# Antibody Fv substitutions against TusB

The target is the sulfurtransferase TusB from unclassified Nitrospirota.

Target sequence: MIVMIKSAPDTTDGALGLNLATQSGADLVLMQNGVYFAQKNRLGTFSGNVYVMDDDKRLRGLKDSDLDERAKIIDYDKLTDIITGGKKVTGMF

Starting heavy (HC) and light (LC) chains, each numbered sequentially: VH: QVQLQQSGAELVKPGASVKISCKASGVDSRILFINWVKQRPGKGLEWIGQIFIYKSKTNYNGKFKGKATLTADKSSSTAYMQLSSLSSEDSAVYFCARDPYFDFDGEEDYWGQGTSVTVSS VL: DIQMTQTTSSLSASLGDRVTISCRASQDVEGYLNWYQQKPDGTVKLLIYYSSFLASGVPSRFSGSGSGTDYSLTISNLEQEDIATYFCQQSWYWPYTFGGGTKLEIK

Computed backbone of the complex, before any changes:
Amino acid sequence: MIVMIKSAPDTTDGALGLNLATQSGADLVLMQNGVYFAQKNRLGTFSGNVYVMDDDKRLRGLKDSDLDERAKIIDYDKLTDIITGGKKVTGMF
Amino acid sequence: QVQLQQSGAELVKPGASVKISCKASGVDSRILFINWVKQRPGKGLEWIGQIFIYKSKTNYNGKFKGKATLTADKSSSTAYMQLSSLSSEDSAVYFCARDPYFDFDGEEDYWGQGTSVTVSS
Amino acid sequence: DIQMTQTTSSLSASLGDRVTISCRASQDVEGYLNWYQQKPDGTVKLLIYYSSFLASGVPSRFSGSGSGTDYSLTISNLEQEDIATYFCQQSWYWPYTFGGGTKLEIK
């Protein structure tokens, strides 16, 4: 399962997305304000892969050194490979 | 806000083809999946297939292979469905709809208004 | 194909009532179950996705529940605007499939 989060950590939708990803053992794709989940100490017990949209990270002034060590910075070409790669995706967060 | 605007109603003869358009506005076409659904009066809903606009990648219900052809124009965020060799069983309302698992705009308008196709001799 | 069954084809209720519409899948759909509302004018709206998540702009009186093969849509505090046909749909395996619908009428 892949959970895609666009909402910030301090929102209801963002928190629901992280909880679903944690409980289902999913991978995370972080977009828009969801990239703030990639900051250190934002993921709690989540243990899956973490993908961060580069454009959204840069637009928000996040440096690579600000991120959790697991964060894999991706572009839209990589994103399309991930979302068409056969795993079920949910992205309403 | 996202809107799906479908082309107008079609009255066609048996054996002809028709092409229905579905234009998405206010949406990032790089992550846009469009489903197509058939509704005959009193017959419920049937999923025809899905297209990923950005790469024109299609998945069909096997029942509609050879009947429906899904294409897209990513520059205009428009999906198309062509129905070929029309018969009376193809008379229906056809909907396009965004895949709900790829909604990043928070909009409630996931379905187009529907396109009525009437096949008459 | 996964068969989706809504055993109740029509249902009458009063304003303010709480109604529950059932949907059964022929096999486990892993929570990939959506609910749609079709108004009498033919317009269709998404209500619930992934069995229990409320779509944007949908009133909180709508709720979804269930797992495995058995799912439900609950409408609390029924309003006049809720006159519609309600469809479940699985999105676990292709082809995606719909239930036969449940028409809700206000008496």

All structures and binding outcomes here are computed predictions, not assay measurements.

## 1. LC G31F/Y32F

LC Gly31 has no lasting target contact, while LC Tyr32 rests against target Met1 and Lys88. The mutant is predicted to bind about as well as the starting design, which remains the baseline. LC Phe32 keeps both contacts and LC Phe31 finds no partner, suggesting that neither the lost hydroxyl nor the added ring matters much here.

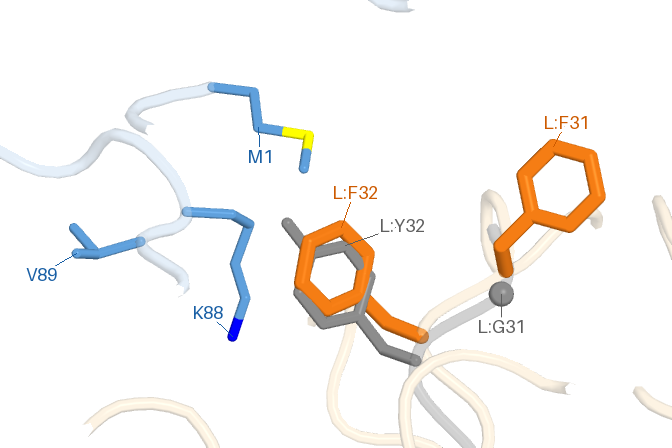
LC G31F/Y32F near target Met1, Lys88 and Val89, with old side chains gray, new ones orange and target residues blue. Each close-up shows one of several predicted models, with close polar atoms joined by dashes; the description keeps to bonds found in a majority of the models.

## 2. HC R30W/P100W

HC Arg30 lies against target Tyr76, and HC Pro100 grazes target Met92. With both substitutions, the modelled Fv binds more loosely than the baseline. HC Trp30 reaches target Met4, Met31 and Leu79, and HC Trp100 meets target Val89 and Thr90. However, the pose shifts and HC Phe102 leaves target Ile83 and Val89, so the added bulk probably disrupts existing packing.

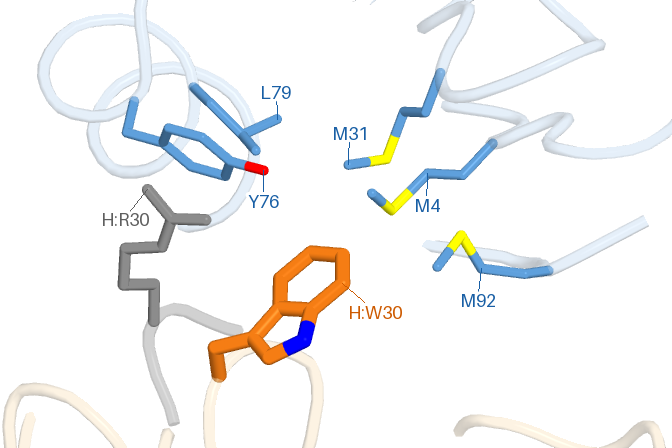
HC R30W with target Met4, Met31, Tyr76 and Leu79.

## 3. HC Y54S/LC Y50D

HC Tyr54 contacts target Thr80, and LC Tyr50 covers target Met1 and Leu20. The resulting Fv is predicted to be a far looser binder than the baseline. No reliable pose emerges, so contacts cannot explain the loss, though removing two rings and placing a charge beside nonpolar residues is plausibly costly.

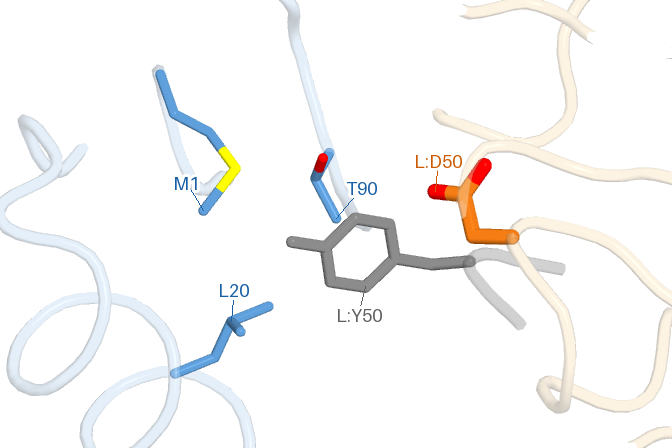
LC Y50D with target Met1, Leu20 and Thr90.

## 4. LC Y32Q/Y96Q

LC Tyr32 sits against target Met1 and Lys88, and LC Tyr96 brushes that lysine. In the prediction, this mutant binds less strongly than the baseline. LC Gln32 only skims target Val89 and Thr90, LC Gln96 holds no contact, and LC Ser91 loses its backbone hydrogen bond to target Lys88. Flexible amides appear to replace these rings poorly.

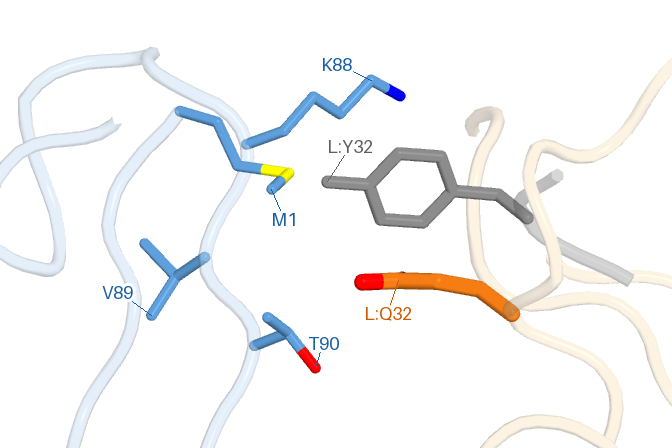
LC Y32Q with target Met1, Lys88, Val89 and Thr90.

## 5. HC F52M/LC W92A

HC Phe52 spans target Thr80 and Thr84, while LC Trp92 holds target Lys88 through packing and a backbone hydrogen bond. The pair is expected to weaken the complex. HC Met52 retains only target Thr80, and LC Ala92 hardly reaches the lysine. Lost aromatic surface at either site could be responsible.

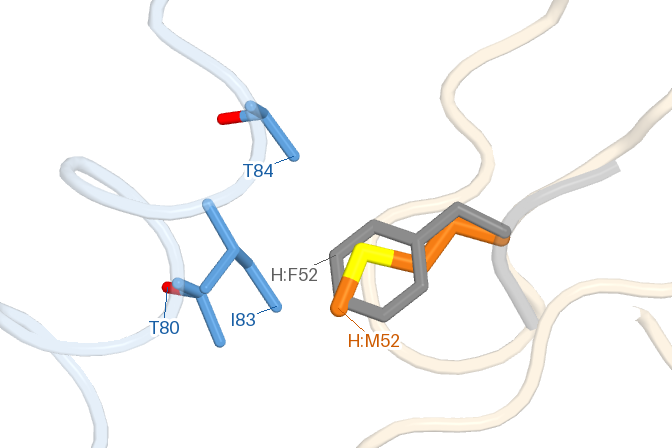
HC F52M with target Thr80, Ile83 and Thr84.

## 6. HC G106L/LC Y50R

HC Gly106 lightly touches target Lys6, and LC Tyr50 lies on target Met1 and Leu20. With these substitutions, predicted recognition deteriorates sharply. The complex cannot be placed with confidence, leaving no contacts to interpret. Both charges at LC position 50 have now accompanied large losses, hinting at a need for an uncharged ring, though neither is tested alone.

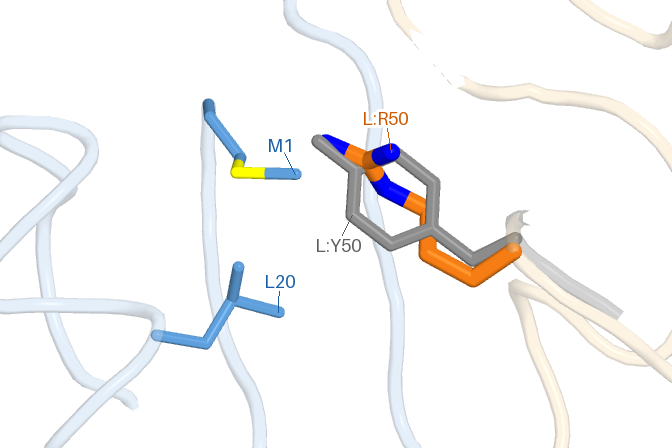
LC Y50R overlaid on the baseline pose, with target Met1 and Leu20.

## 7. HC K55H/LC W92D

HC Lys55 forms a hydrogen bond to target Thr80 and a salt bridge with target Asp81; LC Trp92 lies along target Lys88. The mutant is computed to be a worse binder than the baseline. HC His55 still touches the threonine but loses both polar links. LC Asp92 keeps the backbone bond and trades packing for a salt bridge to target Lys88, apparently too little compensation.

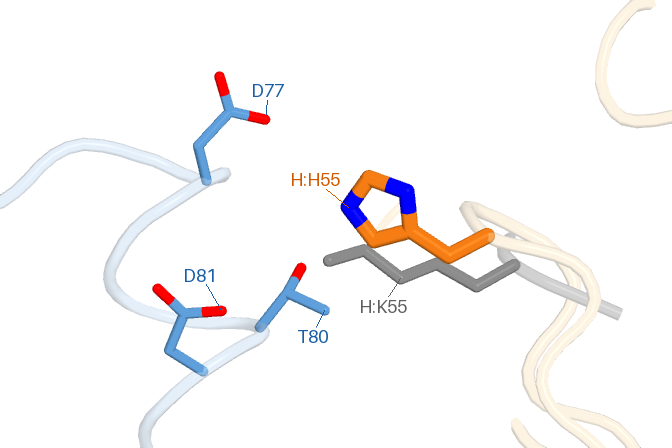
HC K55H with target Asp77, Thr80 and Asp81.

## 8. HC Y101F/LC Y49G

HC Tyr101 contacts target Thr90 and shares a backbone hydrogen bond with target Gly91. LC Tyr49, in the framework, presses on target Met92 and bonds to its backbone. Once both are replaced, the modelled Fv binds more tightly and becomes the baseline.

HC Phe101 settles against target Val89 and Gly91, while LC Gly49 makes no stable contact. HC Phe102 leaves target Ile83 and Val89 for target Phe93 and a backbone bond with target Met92. Removing the framework ring may give the target's C-terminal loop room.

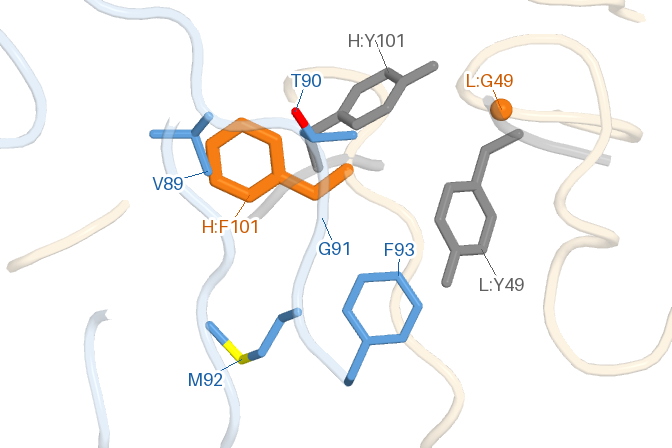
HC Y101F/LC Y49G with target Val89 through Phe93.

## 9. HC F101Y/LC S91A

HC Phe101 touches target Val89 and Gly91, and the backbone of LC Ser91 bonds to target Lys88. The result is a tighter predicted binder and the new baseline. Restored HC Tyr101 regains its bond to target Gly91 and contacts target Thr90 and Met92, while HC Phe102 returns to target Ile83 and Val89. LC Ala91 keeps the lysine bond, which needs no serine hydroxyl. The reversion suggests that LC Y49G drove the previous gain.

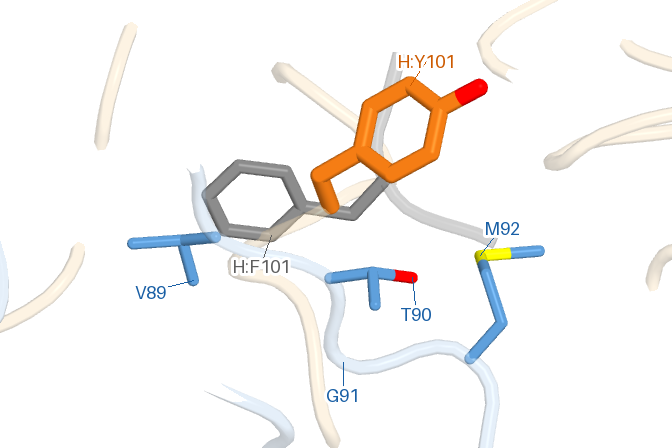
HC F101Y with target Val89 through Met92.

## 10. HC D28N/LC Y32E

HC Asp28 hydrogen-bonds to target Tyr76, and LC Tyr32 leans on target Lys88. This mutant is predicted to bind less strongly than the baseline. HC Asn28 touches the tyrosine without bonding, while LC Glu32 adds a salt bridge to target Lys88 and a hydrogen bond to target Thr90. Backbone bonds from HC Tyr101 and LC Trp92 disappear, which may outweigh those additions.

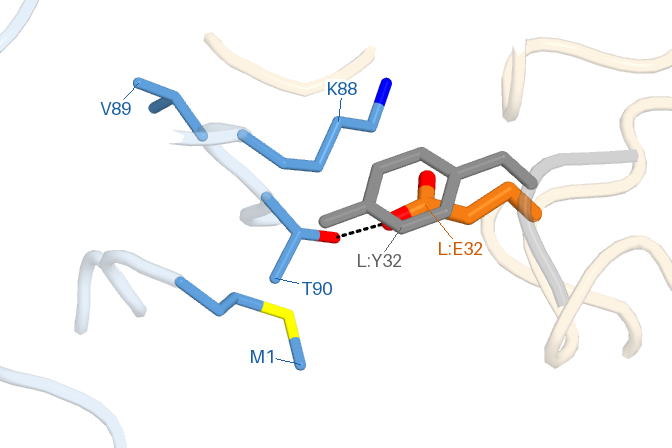
LC Y32E with target Met1, Lys88, Val89 and Thr90.

## 11. HC R30Q/LC Y96I

HC Arg30 rests on target Tyr76, and LC Tyr96 just reaches target Lys88. These substitutions are expected to weaken the complex. In a shifted pose, HC Gln30 hydrogen-bonds to target Tyr76 and LC Ile96 meets target Val89 and Phe93. The likely cost is packing lost by HC rings at target Thr80, Thr84 and Thr90.

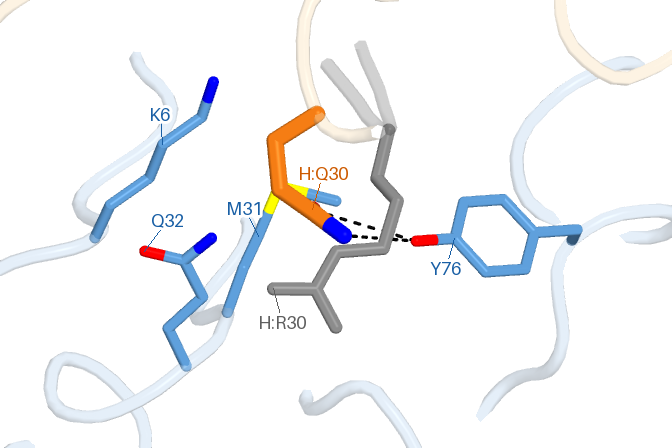
HC R30Q with target Lys6, Met31, Gln32 and Tyr76, the baseline overlaid on the mutant's pose.

## 12. HC Y54S/LC Y50F

HC Tyr54 contacts target Thr80, and LC Tyr50 contacts target Leu20. When both change, computed recognition deteriorates. HC Ser54 scarcely reaches the threonine, but LC Phe50 stays on the leucine. The loss is milder than in mutant 3, which shares HC Y54S, suggesting that a ring suits LC position 50 better than aspartate, although the baselines differ.

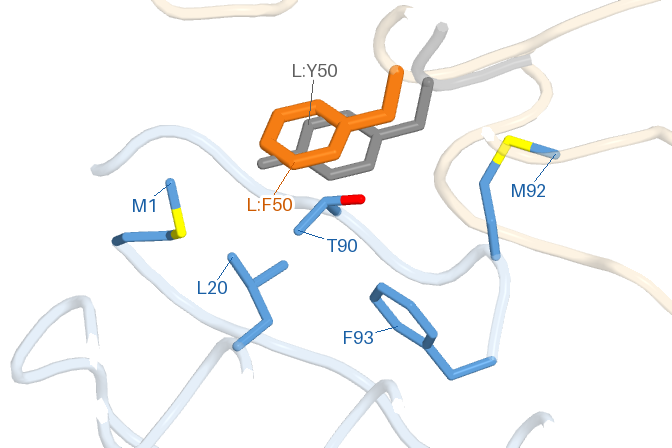
LC Y50F with target Leu20, Thr90 and Met92.

## 13. HC F104Y/LC G49Y

HC Phe104 skims target Lys6 and Gly91, and LC Gly49 grazes target Met92. The mutant is a worse predicted binder than the baseline. HC Tyr104 contacts target Met31 and hydrogen-bonds to target Gln32 and Tyr76. LC Tyr49 covers target Met92, but HC Tyr101 and LC Phe53 lose that residue, consistent with crowding by the restored ring.

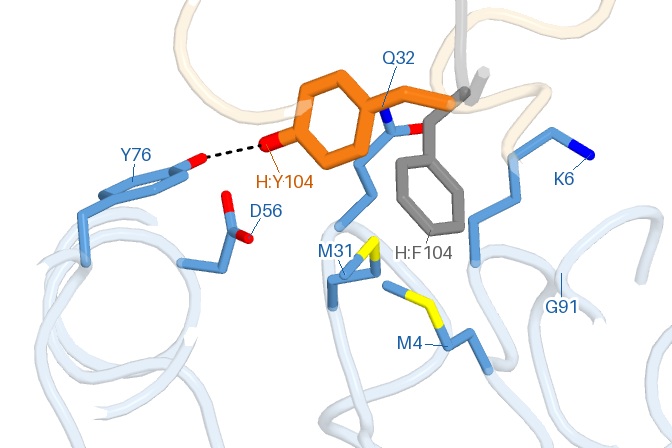
HC F104Y with target Lys6, Met31, Gln32, Tyr76 and Gly91.

## 14. HC D103N/LC W92P

HC Asp103 brushes target Lys6, while LC Trp92 packs against and bonds to target Lys88. With this pair in place, the modelled Fv binds far more loosely. HC Asn103 remains peripheral and LC Pro92 keeps both interactions, but neighboring LC Ala91 loses its bond to target Lys88. Proline may distort the loop, though the contacts do not fully explain so large a loss.

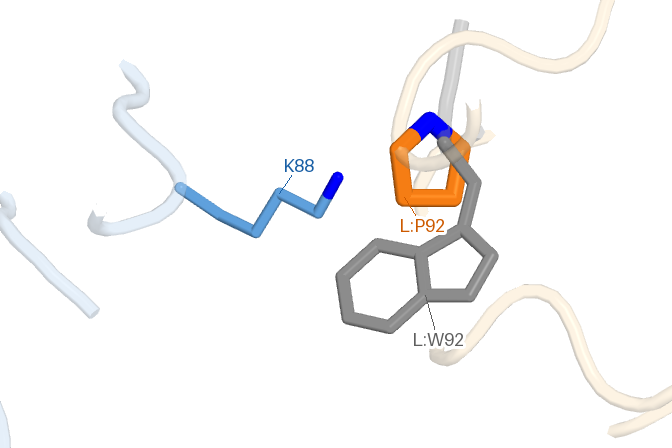
LC W92P with target Lys88.

## 15. HC I31Y/Y101L

HC Ile31 touches target Tyr76; HC Tyr101 lies across target Thr90 and Met92 and bonds to target Gly91. The resulting Fv is predicted to be a much looser binder than the baseline. HC Leu101 keeps the backbone bond but loses the packing. HC Tyr31 adds target Leu79, while HC Asp28 loses its bond to target Tyr76. Either loss could contribute.

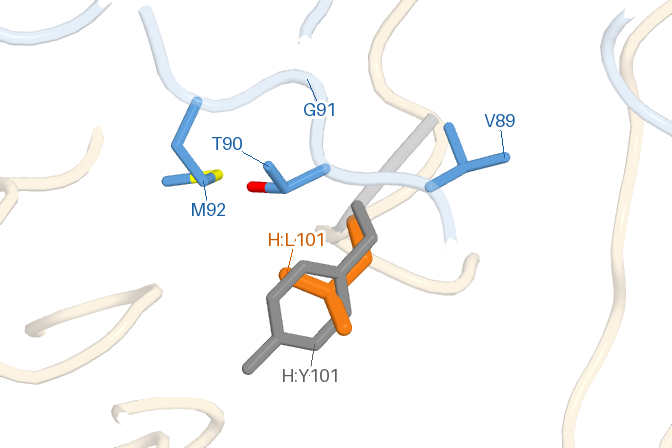
HC Y101L with target Val89 through Met92.

## 16. LC Y32F/G49V

LC Tyr32 rests on target Lys88, and LC Gly49 makes marginal contact with target Met92. This mutant is computed to bind more strongly and becomes the baseline. LC Phe32 contacts target Met1, Lys88 and Thr90, and LC Val49 fits against target Met92. Valine plausibly fills the space without tyrosine's crowding. Mutant 1 also carries LC Y32F and is neutral, which points toward the valine without isolating it.

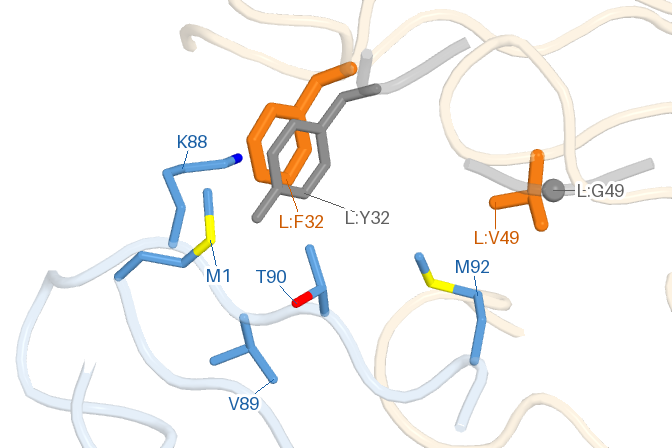
LC Y32F/G49V with target Met1, Lys88, Thr90 and Met92.

## Overall design and target preferences

The best design is mutant 16, which carries LC Y32F/Y49V/S91A relative to the start and is predicted to bind far better, with a confidently modelled interface.

Final sequences: VH: QVQLQQSGAELVKPGASVKISCKASGVDSRILFINWVKQRPGKGLEWIGQIFIYKSKTNYNGKFKGKATLTADKSSSTAYMQLSSLSSEDSAVYFCARDPYFDFDGEEDYWGQGTSVTVSS VL: DIQMTQTTSSLSASLGDRVTISCRASQDVEGFLNWYQQKPDGTVKLLIVYSSFLASGVPSRFSGSGSGTDYSLTISNLEQEDIATYFCQQAWYWPYTFGGGTKLEIK

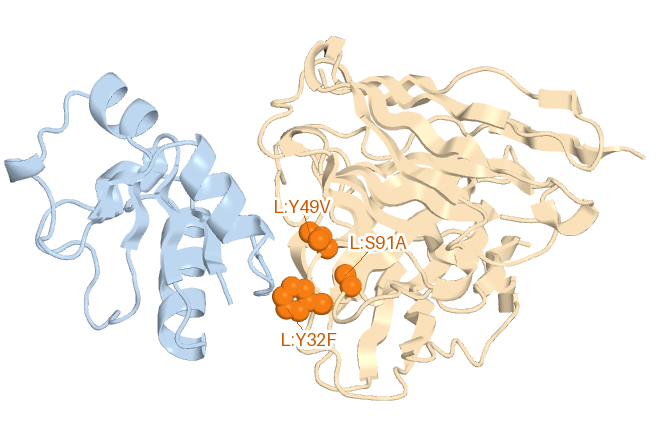
The whole final complex, with the target pale blue, the Fv pale orange and side chains that differ from the start as orange spheres.

The predictions favor gripping the target's C-terminal loop, Lys88 to Phe93, with aromatic packing and backbone hydrogen bonds. HC Tyr101 bonds to target Gly91, and LC Ala91 and Trp92 bond to target Lys88. Rings at HC positions 101, 102 and 104 and LC positions 32, 50, 53 and 92 surround the loop, while a compact nonpolar residue at LC position 49 appears to suit target Met92.

Along the target's helical surface, they favor keeping HC Phe33, Phe52 and Tyr54 over target Thr80, Ile83 and Thr84, with HC Asp28 and Arg30 at target Tyr76.

They disfavor charge at LC position 50, proline at LC position 92, nonaromatic replacements for interface rings, and new contacts gained by shifting the pose or sacrificing backbone bonds. Because substitutions come in pairs, each single-position preference remains an inference.